Scientist: The target is a PhoU domain-containing protein from Aquificaceae: MKKSEMLTAILVQDRLIRLNLSLLEGLLSEIKADIEESKILADACLDGKEMETYEKAMLVIEGNLLLKISEMLEHVYDLYEIFNFDITFLASVPEEIEREIERLDALNSINTKLELILSVIDELLLFEGESEKLKAILTPFRVYREVIEHSISFNKKVWDLVFQSS

The starting minibinder is: MDRFEKMLDKLDDLWEEFIKDLEKFFKKLLDPLEKFFGDDDDSLKKIRKIIKKFLQAFNRNFDKFRDNLKKKR

A model of the two together, with the target as the first chain:
């Protein structure tokens, strides 16, 4: 592979990673808004508002959250395709380690946003307590955070094993 | 002497542990949803399909990475 073709591939790959992280961040912002709306509806039900209206609204929110979980997994899939190509490329061009660190920092930033969402989820579930269906719908956000954390940990271990041994 | 082979063995061990943990995480994601939405739900079908694609792509990409390390030797 020519040096110019390698540089082009790096730039294309970097753009794809940044695009997917941007789309994921936007999606997480929408998910947070949906969860906050659920909290407002739960507060309204506590004030004696008609339960049927609350239940209908929650079905719409639950459907939206389930759809957004599938979109989130699609972006995780795209990031893993790109990220594993990054490790392969770094084995060939060690100078690109700083770019890999920047990508890991971006994934850590997504984890930080997930912590904020998980805090909102915890408040909602403390208030709603009894909805096992809502708990099931919200579980994927905790699991998604674990997947990202494990991926970051795995990549650091691979990096240490392959590149830091002397 | 056998330093490269030891590294590949450790890499394979890390991979096996990682993919096993990842499968556990996806089971933790799917089991609660399957309880409430059933196997027929369109969104749940899509989620299962994406997870399957994910795990298949992971295995392909790891094999490619491992082969590239051997070439560089």
């Amino acid at each position: 592979m020519k040096k110019s073709e390698m540089l082009t591939a790096i730039l294309v790959q970097d753009r794809l990673i940044r695009l997917n992280l941007s789309l994921l961040e936007g999606l997480l912002s929408e998910i947070k808004a949906d969860i906050e709306e659920s909290k407002i509806l739960a507060d309204a039900c506590l004030d004696g508002k008609e339960m049927e209206t609350y239940e209908k609204a929650m079905l719409v929110i639950e459907g939206n959250l389930l759809l957004k979980i599938s979109e989130m997994l699609e972006h995780v899939y795209d990031l893993y395709e790109i990220f594993n190509f990054d490790i392969t490329f770094l084995a060939s061009v060690p100078e690109e380690i700083e770019r890999e660190i920047e990508r890991l920092d971006a994934l850590n930033s997504i984890n930080t946003k997930l912590e904020l969402i998980l805090s909102v989820i915890d408040e909602l579930l403390l208030f709603e307590g009894e909805s096992e269906k809502l708990k099931a719908i919200l579980t994927p956000f905790r699991v998604y955070r674990e997947v990202i954390e494990h991926s970051i940990s795995f990549n650091k271990k691979v990096w240490d094993l392959v590149f830091q041994s002397s | 002497m056998d330093r490269f082979e030891k590294m590949l063995d450790k890499l394979d061990d890390l991979w096996e542990e990682f993919i096993k943990d990842l499968e556990k995480f996806f089971k933790k994601l799917l089991d609660p949803l399957e309880k409430f939405f059933g196997d027929d739900d369109d969104s749940l079908k899509k989620i299962r399909k994406i997870i399957k694609k994910f795990l298949q792509a992971f295995n392909r990409n790891f094999d490619k990475f491992r082969d590239n390390l051997k070439k560089k030797r």

Colleague: All structures and effects on binding here are computed rather than measured.

Scientist: Tighter or looser binding after W15→F/F37→E/F54→Q?

Colleague: Looser, by prediction. Binder F37 rests against target L66, K133 and I137, whereas glutamate finds no lasting partner, and F15 only grazes the target F154 that tryptophan covered. Q54 gains hydrogen bonds to target Y144 and the L73 backbone, apparently too little to offset the lost packing.

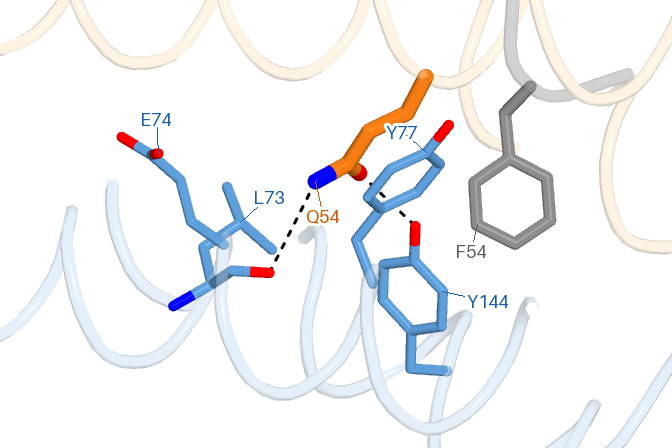
F54→Q beside target L73, Y77 and Y144, with the old binder laid onto the new pose, the old side chain gray, the new orange and target residues blue. In every panel, a dashed line is a polar contact in that particular model; a bond that most other predictions lack is treated as absent in the text.

Scientist: How does F36→L/S43→Q/I51→F compare with the baseline, still the starting design?

Colleague: It probably underperforms by a wide margin. Binder F36 spans target E132, K133 and A136, while the smaller leucine just brushes A136. Q43 loses serine's contact with target L66, and F51 adds nothing steady. Binder F37 also loses contacts, suggesting this end loosens.

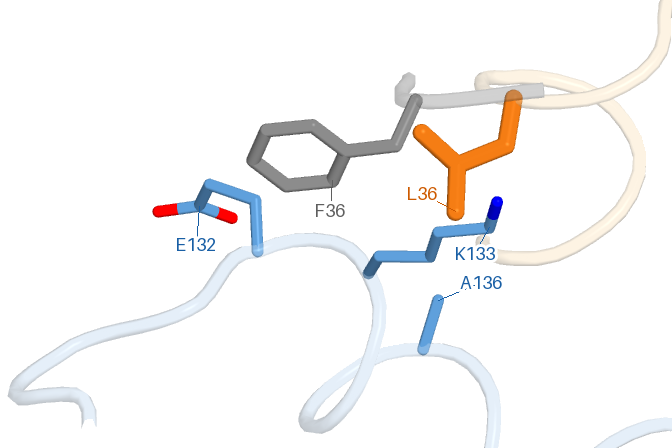
F36→L beside target E132, K133 and A136.

Scientist: Does F54→Q/A57→L make this a weaker binder?

Colleague: No, a stronger one is predicted, and it becomes the baseline. In the second helix, L57 reaches target Y77, Y80 and E81, a surface alanine hardly meets. Q54 keeps target Y77 but gives up V76 and Y80. Leucine's added nonpolar bulk may outweigh that loss, though neither edit is tested alone.

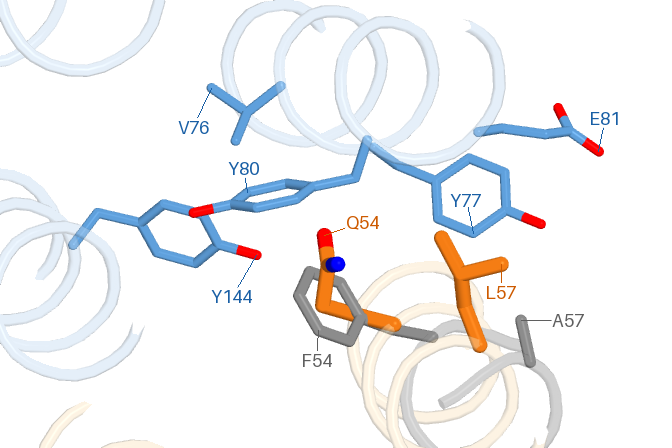
F54→Q/A57→L beside target V76, Y77, Y80, E81 and Y144.

Scientist: Does F18→H/L33→F/L57→F disrupt association with the target?

Colleague: Yes, severely in the model. H18 loses target S151, and F33 trades target A136 and I137 for P140. F57 merely skims target E81 and N84, leaving the tyrosines that leucine covered. A rigid ring may fit there less readily than a branched chain.

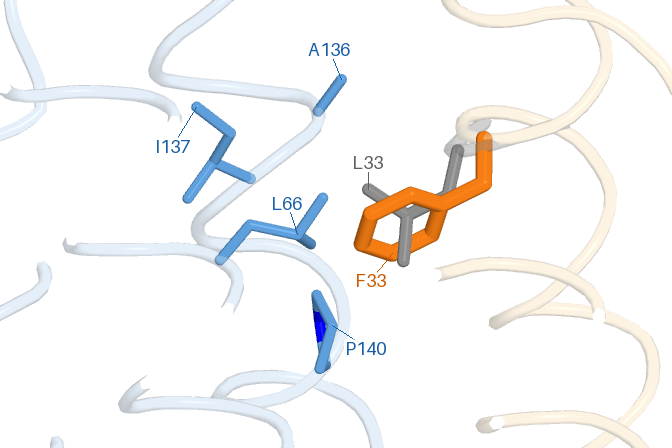
L33→F beside target L66, A136, I137 and P140.

Scientist: Which direction does binding move with D21→E/L33→N?

Colleague: Downward, as computed. Binder L33 sits against target L66, A136 and I137, and asparagine holds none of them, plausibly because its amide suits that nonpolar patch poorly. E21 keeps aspartate's charge but has less contact with target H150.

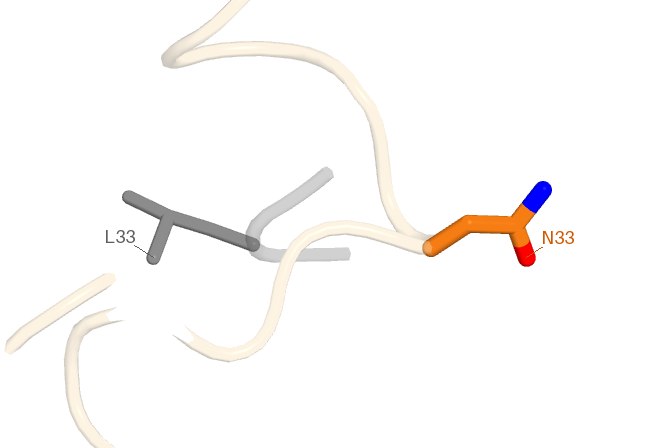
L33→N, with the old binder laid onto the new pose and no target residue near enough to draw.

Scientist: Does W15→L/N61→L reduce affinity?

Colleague: Yes, predicted affinity falls sharply. L15 still meets target F154, while binder position 61 switches from target F85 to Y77. Elsewhere, binder F26 loses target V147, and binder K53 loses target Y77. These shifts don't readily explain so large a drop.

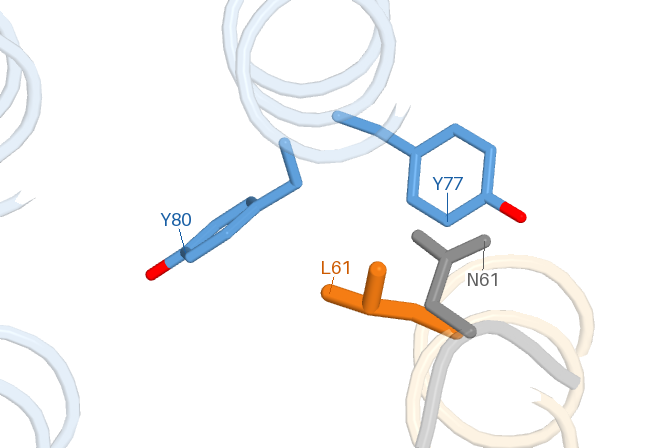
N61→L beside target Y77 and Y80, with the old binder laid onto the new pose.

Scientist: Is binding tighter or looser with M7→W/F25→Y?

Colleague: Much looser, the prediction says. In the baseline's first helix, M7 lies against target L161, and F25 against target E146, V147 and H150. The variant cannot be placed reliably, so whether the bulky indole or the added hydroxyl interferes is unclear.

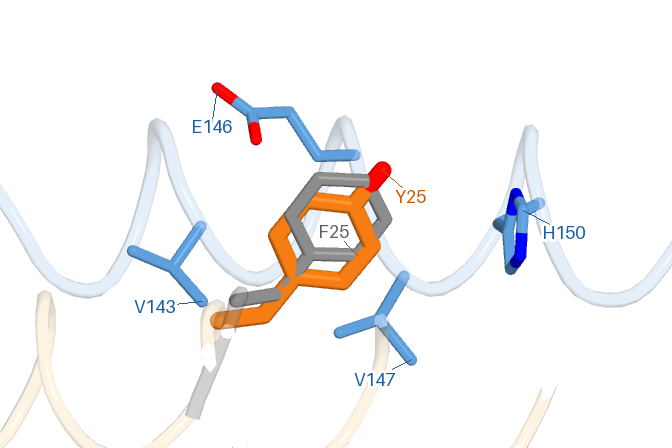
F25→Y beside target V143, E146, V147 and H150.

Scientist: How does L22→W/L29→Q fare against the baseline?

Colleague: It probably underperforms. W22 keeps target V147 and adds Y144. Q29 loses that tyrosine but hydrogen-bonds to the backbone of target P140. Between them, binder F26 loses target Y144 and V147, so the new contacts may come at a neighbor's expense.

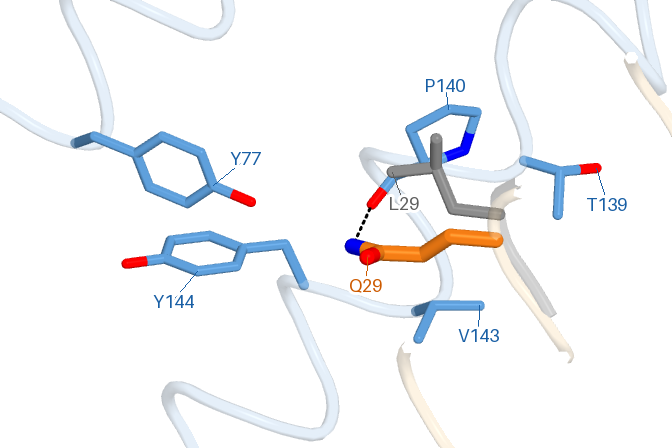
L29→Q beside target P140, V143 and Y144.

Scientist: Is the binder weaker with F18→M/I47→Y?

Colleague: Yes, it is expected to be far weaker. M18 keeps phenylalanine's partners and adds target Y80, while Y47 exchanges target L66 for I69. However, binder L14, L22 and F26 lose target F154, V147 and Y144 respectively, suggesting the first helix sits less well.

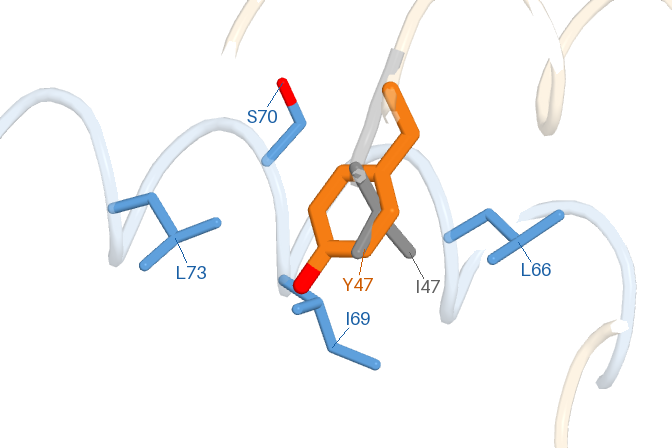
I47→Y beside target L66, I69, S70 and L73.

Scientist: Is association disrupted by L14→P/F36→G/I47→N?

Colleague: Yes, modelled association suffers greatly, and no dependable pose emerges. Proline could distort the helix where binder L14 meets target F154 and K157. Glycine removes the ring beside target A136, and asparagine puts a polar group where isoleucine meets target L66, S70 and L73. Any of these could contribute.

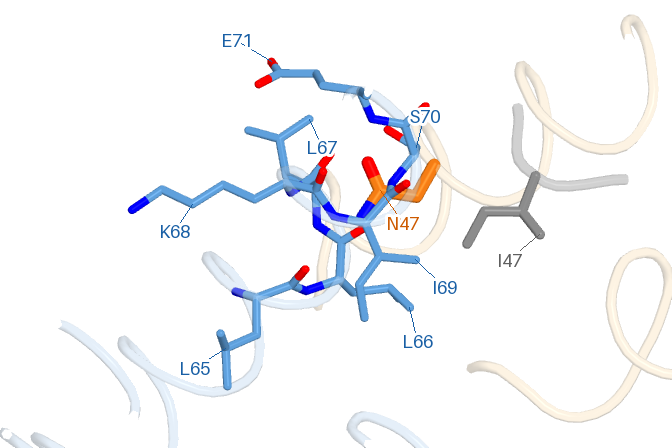
I47→N beside target L66, I69 and S70, with the variant laid onto the earlier design's pose.

Scientist: Which way does binding go with F25→M/L69→P?

Colleague: Steeply downward, by prediction. M25 retains target E146, V147 and H150, but P69 loses leucine's contact with target V162. Proline lacks the backbone hydrogen-bond donor a helix uses, so it may unsettle the second helix, where binder F62 also loses target F154.

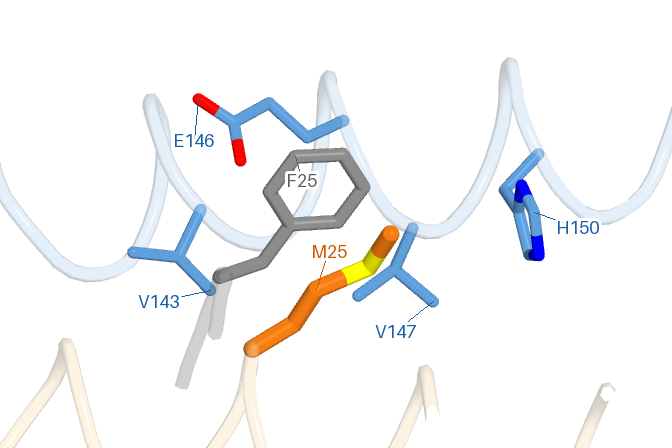
F25→M beside target V143, E146, V147 and H150.

Scientist: Does M7→Y/W15→I/L29→F lower affinity?

Colleague: Yes, computed affinity is far lower. In the baseline, M7 meets target L161, W15 meets target F154, and L29 meets target P140, V143 and Y144. The replacements remain largely hydrophobic, hinting that shape matters, but the pose is too uncertain to show how.

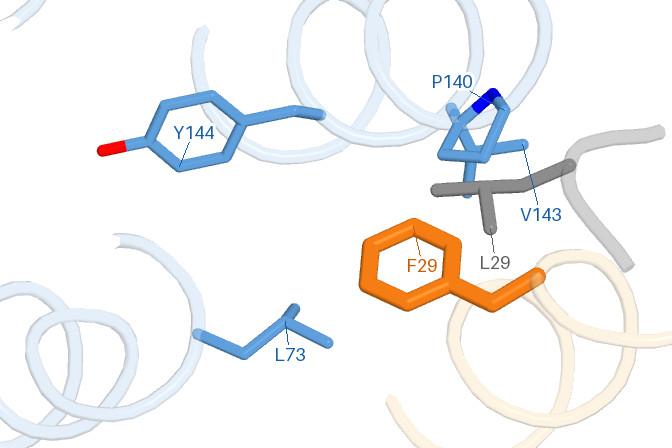
L29→F beside target L73, P140, V143 and Y144.

Scientist: Tighter or looser after F37→L/D41→A/L57→A?

Colleague: Far looser in the model. In the binder's loop, L37 loses the ring's hold on target L66, K133 and I137, and A41 loses a faint contact with target L66. A57 gives up target Y77, Y80 and E81. Shrinking side chains at two separate patches probably sacrifices too much packing.

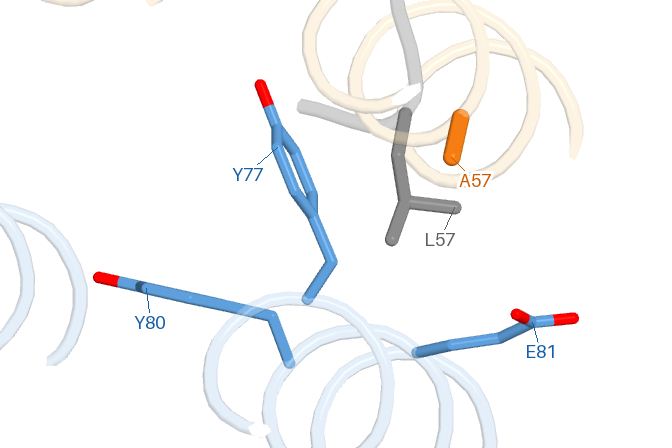
L57→A beside target Y77, Y80 and E81.

Scientist: How does L22→H/F36→H measure up to the baseline?

Colleague: It probably falls far short. H22 still meets target V147, although with a more polar side chain. H36 keeps no steady contact, and binder P32 and L33 both lose target A136. Histidine's ring seems a poor substitute for phenylalanine's larger nonpolar face.

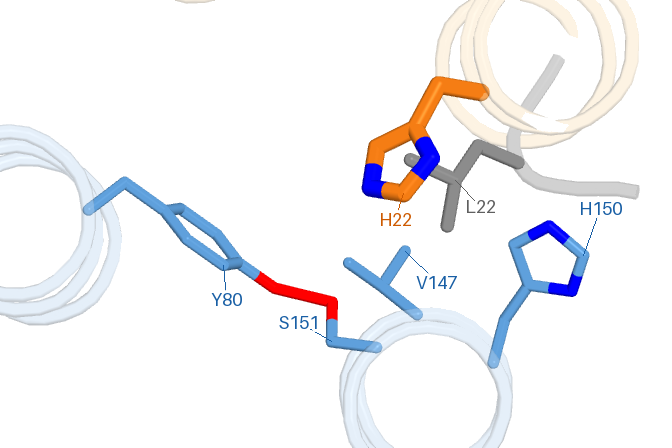
L22→H beside target Y80, V147, H150 and S151.

Scientist: Does F18→E/L22→N/F36→H weaken the binder?

Colleague: Yes, predicted binding is much weaker. E18 keeps target F154 and hydrogen-bonds to H150, but loses phenylalanine's packing against H150 and S151. N22 scarcely reaches target V147, and H36 leaves its patch, only grazing target E62. The hydrogen bond apparently cannot repay the lost hydrophobic contact.

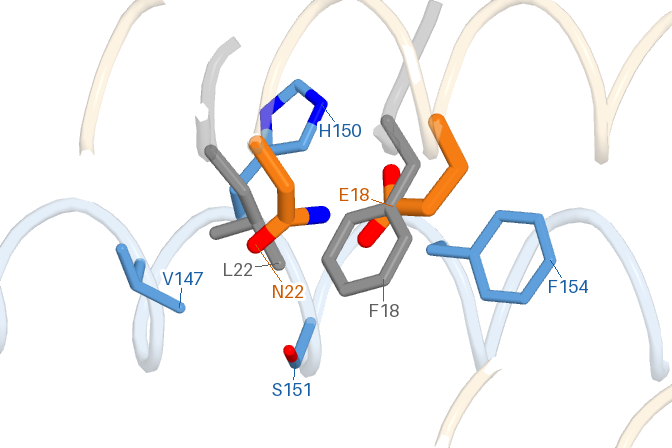
F18→E/L22→N beside target V147, H150, S151 and F154.

Scientist: Does L22→V/L29→M/N61→G disrupt association?

Colleague: No, association is predicted to improve, and these edits are kept. Flexible, nonpolar M29 retains target P140, V143 and Y144. V22 has less contact with target V147, and G61 leaves target F85, just brushing N84. Meanwhile, binder K46, Q54 and L57 gain target E74, Y80 and N84 respectively. Smaller side chains may let the second helix settle better, but no single edit can take the credit.

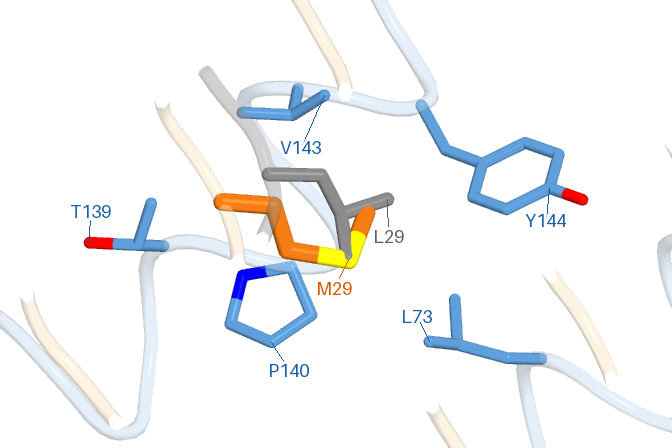
L29→M beside target P140, V143 and Y144.

Scientist: Which design is best overall?

Colleague: The one carrying L22→V/L29→M/F54→Q/A57→L/N61→G, predicted to bind far better than the start, with a confidently modelled interface: MDRFEKMLDKLDDLWEEFIKDVEKFFKKMLDPLEKFFGDDDDSLKKIRKIIKKQLQLFNRGFDKFRDNLKKKR

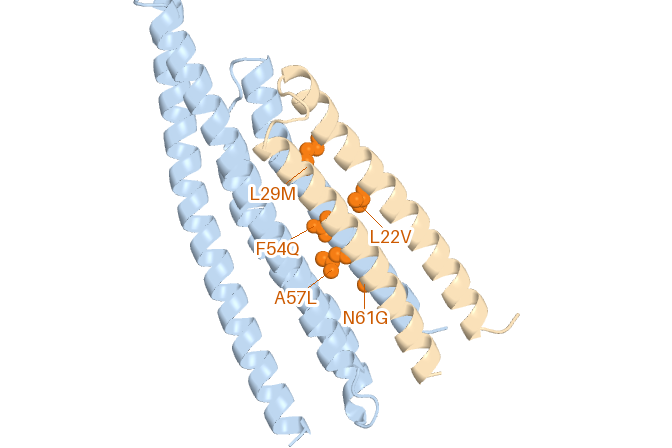
The final complex, with the target pale blue, the binder pale orange and side chains that differ from the start as orange spheres.

Scientist: What does this target want from a binder?

Colleague: The predictions favor a long, mostly hydrophobic face across two helices, though each position's preference is inferred from combined edits. On the binder's first helix, they favor aromatic W15, F18 and F25 along target F154, H150 and V147, a modest aliphatic residue at 22, and methionine or leucine at 29 against target P140, V143 and Y144. Near the loop, binder L33, F36 and F37 cover the patch around target L66, K133, A136 and I137.

On the second helix, they favor aliphatic I47 against target L66 and L73, L57 against target Y77 and Y80, and L69 against target V162, with little bulk needed at binder position 61. Polar groups fit where they have partners: in the final model, binder Q54 hydrogen-bonds to target Y144, and binder K46 forms a salt bridge with target E74.

The predictions argue against helix prolines, polar replacements at binder positions 18, 22, 29 and 33, shrinking the aromatic anchors, and putting rings where aliphatic side chains already fit.